Our target is a DNA-binding protein from Gammaproteobacteria, possibly just one domain of it: MPNTSITEQARQQARENLVKRGQSAKDFAEQHNLNPSTVYAVLSGQSRCRRGEAHRAAVLLGIKDGVIEQ

The site combines helical surfaces with loops near both ends of the target chain. Facing it is an antibody Fv, which starts as: VH: EVQLVQSGAEVKKPGASVKVSCKASGYTFTRYRMHWVRQAPGQGLEWIGGIQPLSGSQIYRRKFQGRVTMTADTSTSTVYMELSSLRSEDTAVYYCARSDGIEFAYWGQGTLVTVSS VL: DVQVTQSPSSLSASVGDRVTITCRSSQSLLLSSGNNGLSWYLHKPGKAPQLLIYEASKRASGVPDRFSGSGSGTDFTLTISSLQPEDFATYYCMQSLNLLRTFGQGTKVEIK

Backbone model:
């Protein structure tokens, strides 16, 4: 299992980055054609982000390694 | 053919800033995270941080937090790394590298940054 | 932070020798995928690093089969079965457990 404290650090940095940009989770979701509930679940740690939309959201938010679809 | 081409060598004084570029070609720029790694003379490789080019989201090694800024320009397929408040210890060759998921399969040619009085 | 330590720091060897370099991690590098977040790189002065092994044991494209990687969890090994003149270089392991990366301190392989 990945280190939980490092993973939460990445989520916290992602939340702070949104704040610095003046961008809500909903704004981010619209920008990247994601469901807002998916972005919120990823930022809160409720999603394991294994595949699909949650994976794409996590990669775009900077929380997870991976390659995304265009 | 994947290529990462970096800007040329820089000579800077302590306290200044440097901005190194890495232009990508031969692949879909926004799909892959770009990383920066440096090697100071006589030292090993040191990871600095990475950026997701589509979202602009960054993660930095704590040591560099507050001094490094990574940005991406999707219109030119170019990533930039800016390092501020330079010290002599920042003299190094700086590499960009594309992660293919987690490993660094493709590397730029390196950019020598020299910080001297 | 995840620490990785290489052993030895340097070694002297002759062409044809079998060379073994170890990398030990402070935490398990086993990913949820079942793969290990550990890669090996070759670096020569004046050249960019070159990926040799990824996911602990998979050879990168174009890498000769004399290079092999093994291990899982915390202990990993890079083996060069028969050292060639072009293999005198510094070798690094890198952990990729999460978003943060850490390189080992390097192992310099020198001609005897």
């Amino acid at each position: 299992m990945p280190n939980t404290s490092i993973t939460e650090q990445a989520r916290q940095q992602a939340r702070e980055n949104l704040v610095k940009r003046g961008q809500s989770a909903k704004d981010f979701a619209e920008q990247h054609n994601l469901n807002p509930s998916t972005v919120y679940a990823v930022l809160s740690g409720q999603s394991r982000c294994r595949r699909g939309e949650a994976h794409r959201a996590a990669v775009l938010l900077g929380i997870k390694d991976g390659v995304i679809e265009q | 053919e994947v290529q990462l081409v970096q800007s040329g060598a820089e000579v800077k004084k302590p306290g200044a800033s440097v901005k190194v570029s890495c232009k990508a070609s031969g692949y879909t720029f926004t799909r892959y995270r770009m990383h920066w790694v440096r090697q100071a003379p006589g030292q090993g490789l040191e990871w600095i941080g990475g950026i997701q080019p589509l979202s602009g989201s960054q993660i930095y090694r704590r040591k560099f937090q507050g001094r490094v800024t990574m940005t991406a320009d999707t219109s030119t397929s170019t990533v930039y790394m800016e390092l501020s408040s330079l010290r002599s210890e920042d003299t190094a060759v700086y590499y960009c590298a594309r992660s293919d998921g987690i490993e660094f399969a493709y590397w730029g040619q390196g950019t020598l940054v020299t910080v001297s009085s | 932070d995840v620490q990785v330590t290489q052993s030895p720091s340097s070694l002297s060897a002759s062409v044809g020798d079998r060379v073994t370099i170890t990398c030990r991690s402070s935490q398990s590098l086993l990913l949820s995928s079942g793969n290990n977040g550990l890669s090996w790189y070759l670096h020569k002065p004046g050249k960019a690093p070159q990926l040799l092994i990824y996911e602990a044991s998979k050879r990168a494209s174009g890498v000769p089969d004399r290079f092999s990687g093994s291990g899982s969890g915390t202990d990993f090994t890079l083996t060069i079965s028969s050292l060639q003149p072009e293999d005198f270089a510094t070798y690094y392991c890198m952990q990729s457990l999460n978003l943060l990366r850490t390189f080992g301190q390097g192992t310099k392989v020198e001609i005897k």

Numbering runs sequentially along each chain. Initially, the heavy-chain loops cover target V59 to L61 and the tail around V67, while light-chain CDR-L3 meets target I63 to D65. Every structure here is predicted, and every outcome comes from comparing computed interfaces rather than from measurement.

We begin with heavy-chain I102T in CDR-H3, where isoleucine rests against target D65. The variant outperforms the start in silico, so we keep it. Threonine retains that contact and adds target T4, while hydrogen bonds form elsewhere to target Q13, N17 and R50. A smaller, polar side chain probably suits the charged aspartate better.

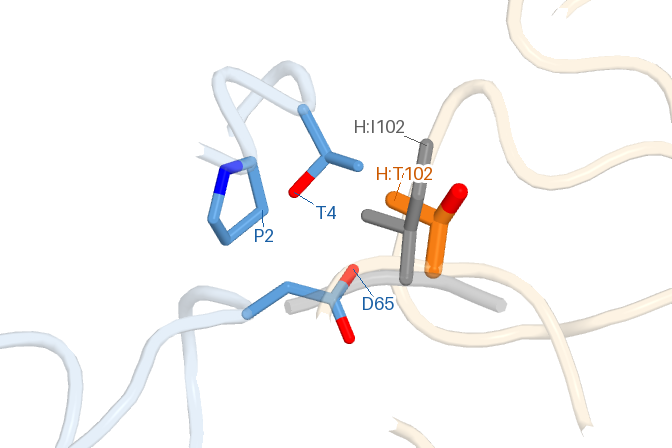
Heavy-chain I102T, with the old side chain gray, the new one orange, and target P2, T4 and D65 blue. In every panel, a dashed line is a polar contact in that particular model; only those that persist from model to model count as bonds in the text.

Trial two pairs heavy-chain S55Y and S57A in CDR-H2. Both serines hydrogen-bond to the backbone of target L60; the first also touches target F28, the second target L61. In silico, the pair underperforms the best design so far. Tyrosine reaches target L18, R21 and Q23, but both bonds to L60 disappear, which may outweigh the gain.

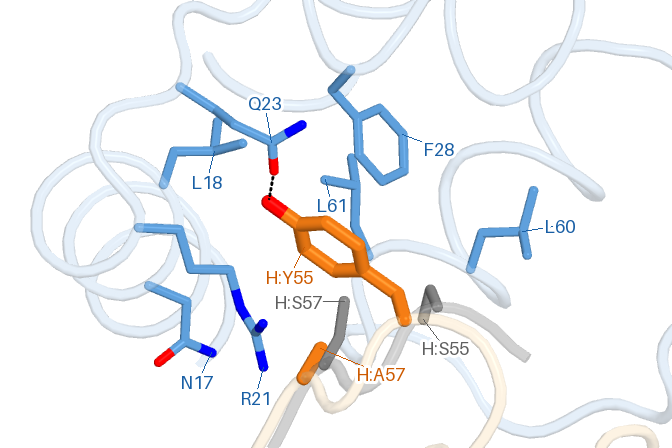
Heavy-chain S55Y and S57A with target R21, Q23, F28 and L60.

Next, heavy-chain S55Y comes with light-chain S33D and N98E, where serine grazes target N3 and asparagine touches target T7. This combination also underperforms. The light-chain replacements make much the same contacts, while tyrosine again gives up the bond to target L60, a plausible but unisolated cause.

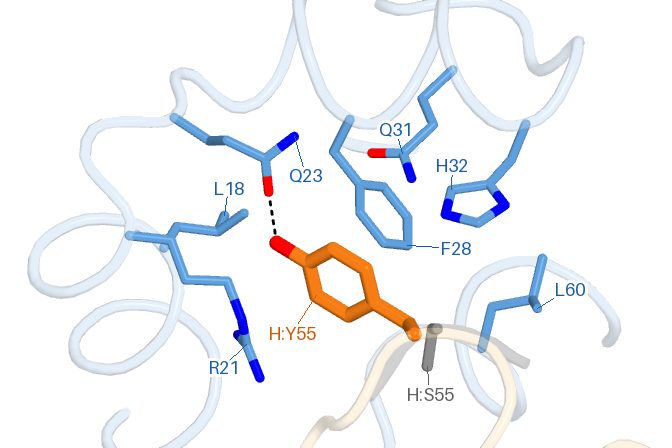
Heavy-chain S55Y among target R21, Q23, F28, H32 and L60.

Light-chain R101L replaces the CDR-L3 arginine that forms a salt bridge with target D65. The result underperforms in silico. Leucine finds no lasting contact, and a new hydrogen bond from heavy-chain S99 to the aspartate apparently cannot make up for the missing charge pair.

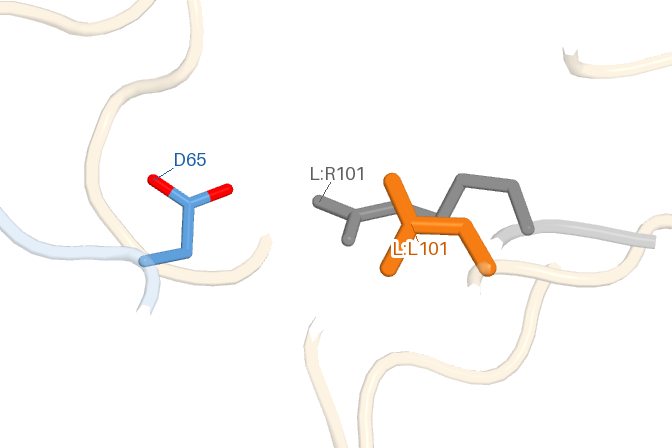
Light-chain R101L beside target D65.

In the same loop, light-chain N98L changes the asparagine lying against target T7. It underperforms the best design so far. Leucine only brushes target I6 and D65, and hydrogen bonds elsewhere to target Q13 and R50 vanish. This edge may prefer a polar side chain.

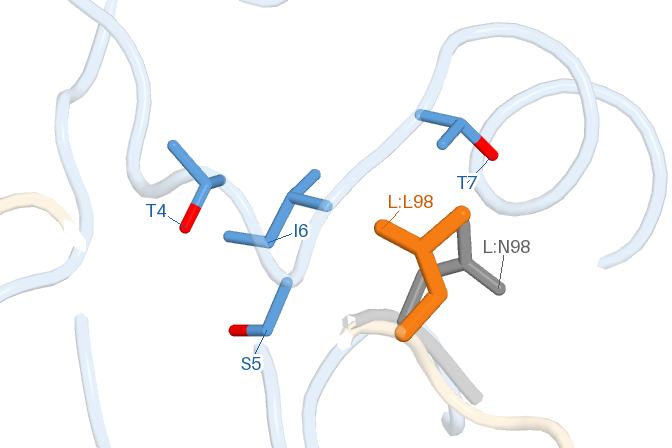
Light-chain N98L near target T4, S5, I6 and T7.

Trial six, heavy-chain L54V, shortens a CDR-H2 leucine nestled against target L60. In silico it underperforms by a wide margin. Valine scarcely reaches that residue, and heavy-chain Q52 loses target V59. Leucine's extra length seems necessary to close this hydrophobic patch.

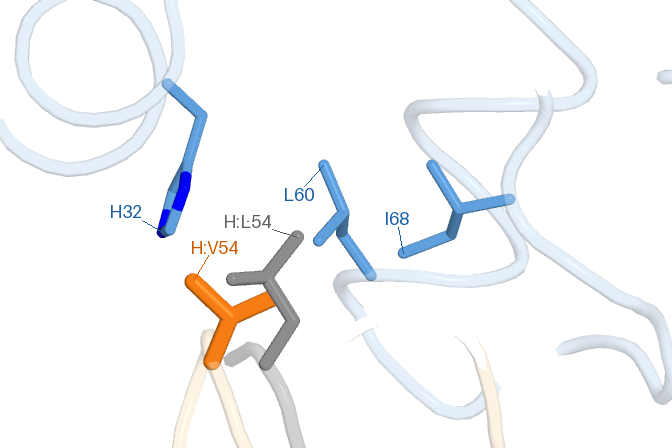
Heavy-chain L54V with target H32, L60 and I68.

Now take heavy-chain I59N with light-chain S32Q and L100T. The isoleucine touches target A10, the serine bonds to target N3 and R50, and the leucine meets target Q9. The variant roughly ties the best design so far and is set aside. Glutamine pairs backbone to backbone with target N3, while the other two replacements lose contact. New hydrogen bonds from heavy-chain H35 and S99 to target D65 may compensate.

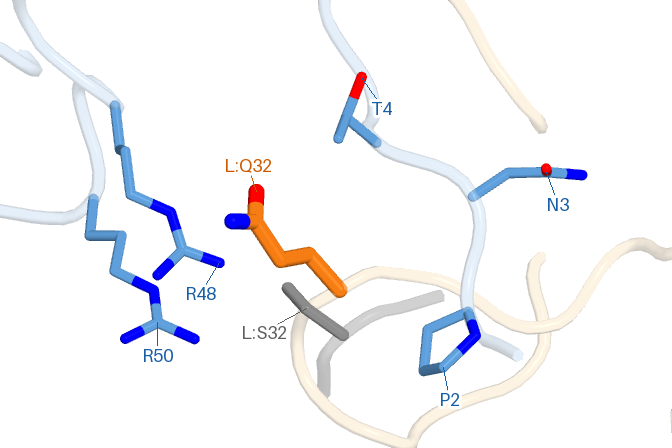
Light-chain S32Q near target N3, T4 and R50.

Trial eight combines heavy-chain S57N with light-chain S33T and L97N. The old residues respectively bond to target L60, graze target N3, and form backbone hydrogen bonds with target S5. Together the replacements underperform in silico. None engages the target firmly, so the lost hydrogen bonds are a likely cost.

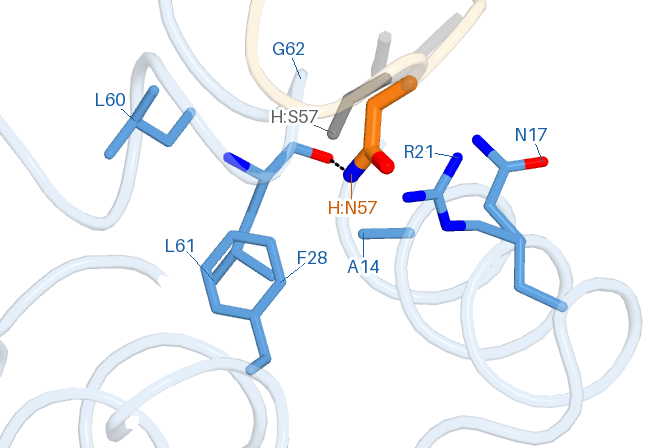
Heavy-chain S57N beside target N17, L60, L61 and G62.

Heavy-chain S55T and S57N, with light-chain S33D, replace both serines bonded to target L60 and the one near target N3. Again the variant underperforms. Threonine preserves its bond, and asparagine bonds to target N17 and L61. But the antibody shifts, loosening heavy-chain Q52 from target V59 and rearranging backbone bonds, perhaps at the expense of the overall fit.

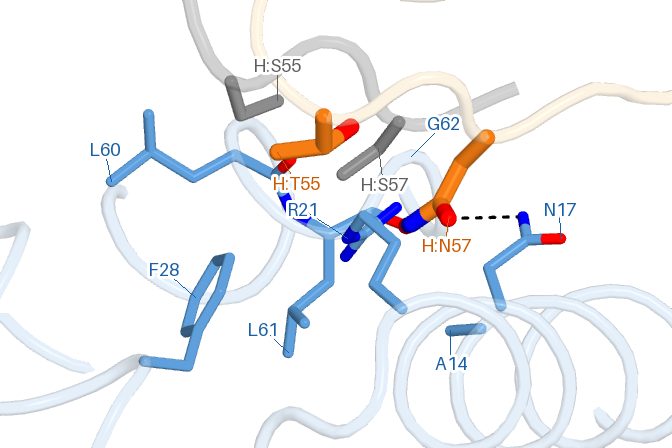
Heavy-chain S55T and S57N with target N17, R21, L60 and L61.

Trial ten brings heavy-chain R33M, S57A and E103P. The CDR-H1 arginine touches target G62 and bonds to the backbone of target K64, the serine bonds to target L60, and the CDR-H3 glutamate has no stable partner on the target. This set outperforms the best design so far in silico, and all three carry forward. Methionine lies against target D65, alanine meets target L61, and proline stays out of contact. Heavy-chain H35 and S99 now bond to D65. Removing arginine may let the aspartate settle among these donors, though no single replacement can take the credit.

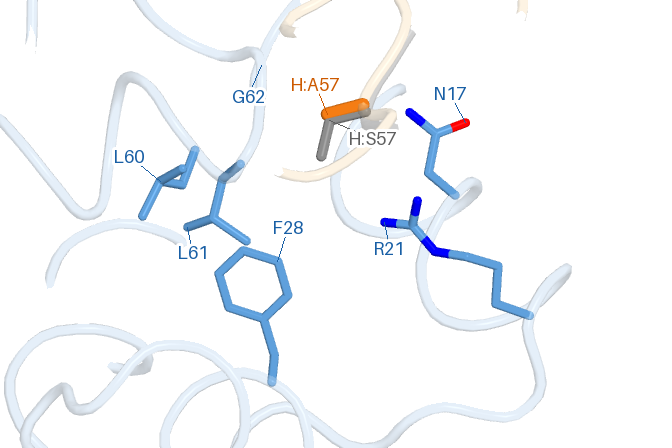
Heavy-chain S57A near target N17, L60, L61 and G62.

From there we try heavy-chain G101D and light-chain L100R. The glycine skims target D65 to V67, and the leucine contacts target Q9. Computed performance is about level, and neither is kept. Aspartate gains a bond to the backbone of target V67, but arginine hardly reaches Q9, and contacts with target A10, N17 and L61 drop away. Gains and losses plausibly cancel.

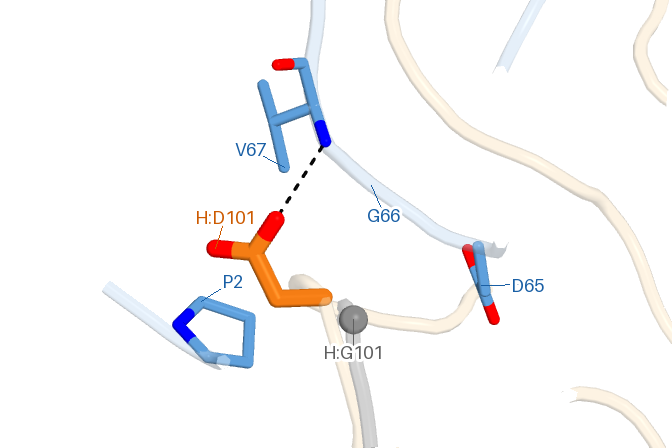
Heavy-chain G101D with target P2, D65, G66 and V67.

Trial twelve pairs light-chain S32D and N98Q. At this stage the CDR-L1 serine has no lasting contact, while the asparagine touches target S5 and T7. The pair outperforms in silico and joins the best design so far. Aspartate forms a salt bridge with target R48 and leans on target R50, while glutamine keeps T7. A negative charge beside two arginines is the likeliest explanation, although glutamine may contribute.

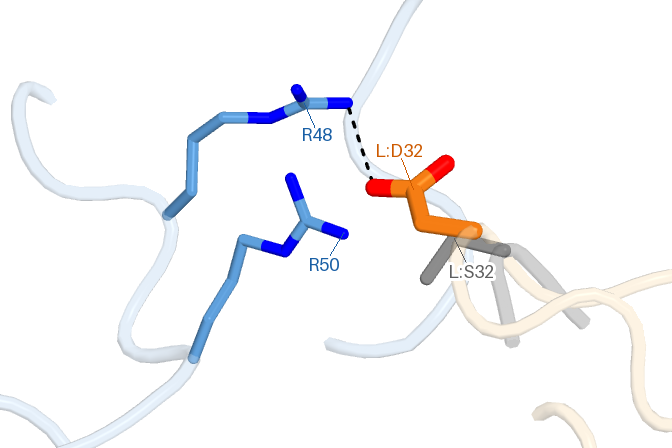
Light-chain S32D beside target R48 and R50.

Light-chain D32S and L97Y then change that salt-bridging aspartate and a leucine now only brushing target T4 and S5. In silico, this variant underperforms. Serine bonds to target R50, and tyrosine rests on target S5 and pairs with its backbone. The bridge to target R48 is gone, which supports, without proving, the value of the charge.

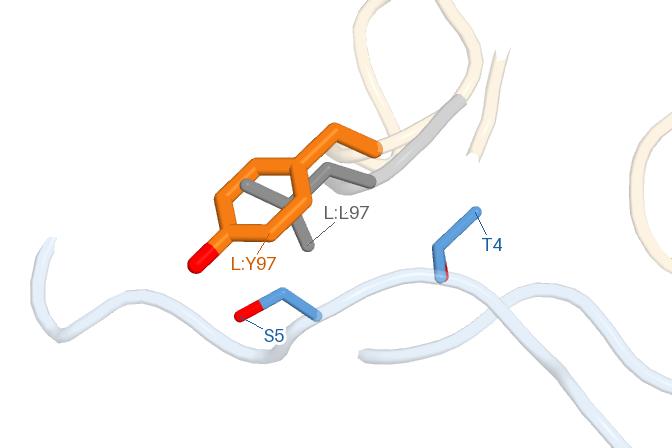
Light-chain L97Y next to target T4 and S5.

Consider heavy-chain I59Y with light-chain L97A. The isoleucine sits against target A10 and Q13, and the leucine skirts target T4 and S5. The variant roughly matches the best design so far, which stays unchanged. Both new residues keep similar contacts, suggesting some tolerance for size.

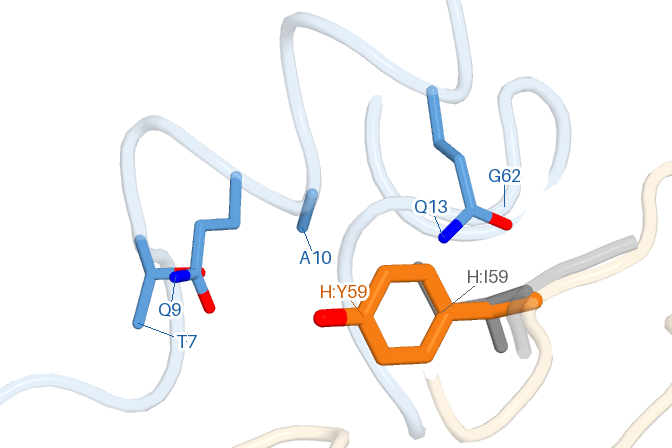
Heavy-chain I59Y among target Q9, A10 and Q13.

Trial fifteen combines heavy-chain I59L, at that same isoleucine, with heavy-chain S99E, at the serine bonded to target D65. It underperforms severely in silico. The antibody cannot be placed reliably, so there are no new contacts to interpret. Repulsion between glutamate and the target aspartate is a reasonable guess, but the leucine is never tested alone.

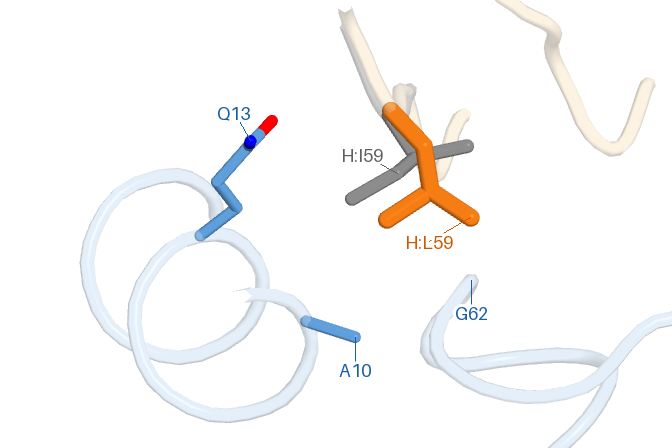
Heavy-chain I59L, laid onto the earlier design's pose, with target A10, Q13 and G62.

The overall best therefore comes from trial twelve, carrying heavy-chain R33M, S57A, I102T and E103P with light-chain S32D and N98Q. It far outperforms the start in silico, and its interface is confidently predicted: VH: EVQLVQSGAEVKKPGASVKVSCKASGYTFTRYMMHWVRQAPGQGLEWIGGIQPLSGAQIYRRKFQGRVTMTADTSTSTVYMELSSLRSEDTAVYYCARSDGTPFAYWGQGTLVTVSS VL: DVQVTQSPSSLSASVGDRVTITCRSSQSLLLDSGNNGLSWYLHKPGKAPQLLIYEASKRASGVPDRFSGSGSGTDFTLTISSLQPEDFATYYCMQSLQLLRTFGQGTKVEIK

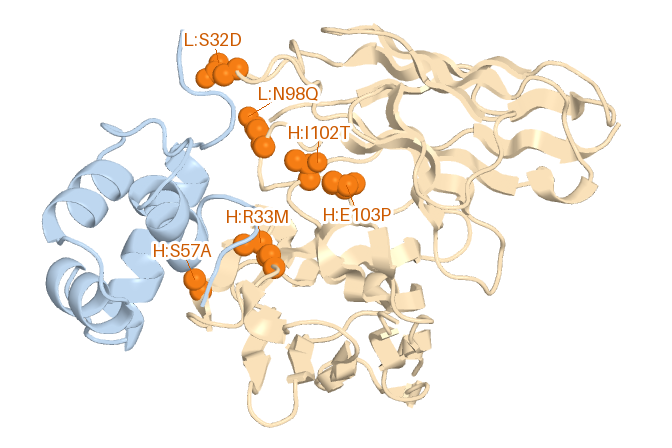
The whole final complex, with the target pale blue, the antibody pale orange, and side chains that differ from the start as orange spheres.

So what does this target want? The predictions favor surrounding target D65 with a positive charge at light-chain R101, hydrogen-bond donors at heavy-chain H35 and S99, and a small polar residue at heavy-chain 102. Along target V59 to L61, they favor a full-length leucine at heavy-chain 54, a hydrogen-bonding serine at 55 and a small residue at 57. An acid at light-chain 32 appears to suit target R48 and R50, and a neutral amide at light-chain 98 suits target T7. Heavy-chain R31 and Y32 hold the target's tail in the model, though neither is varied.

The predictions argue against shortening heavy-chain L54 or putting leucine at light-chain 98 or 101. More tentatively, because these replacements never come alone, they also discourage larger side chains at heavy-chain 55 and 57, and an acid at heavy-chain 99 facing target D65.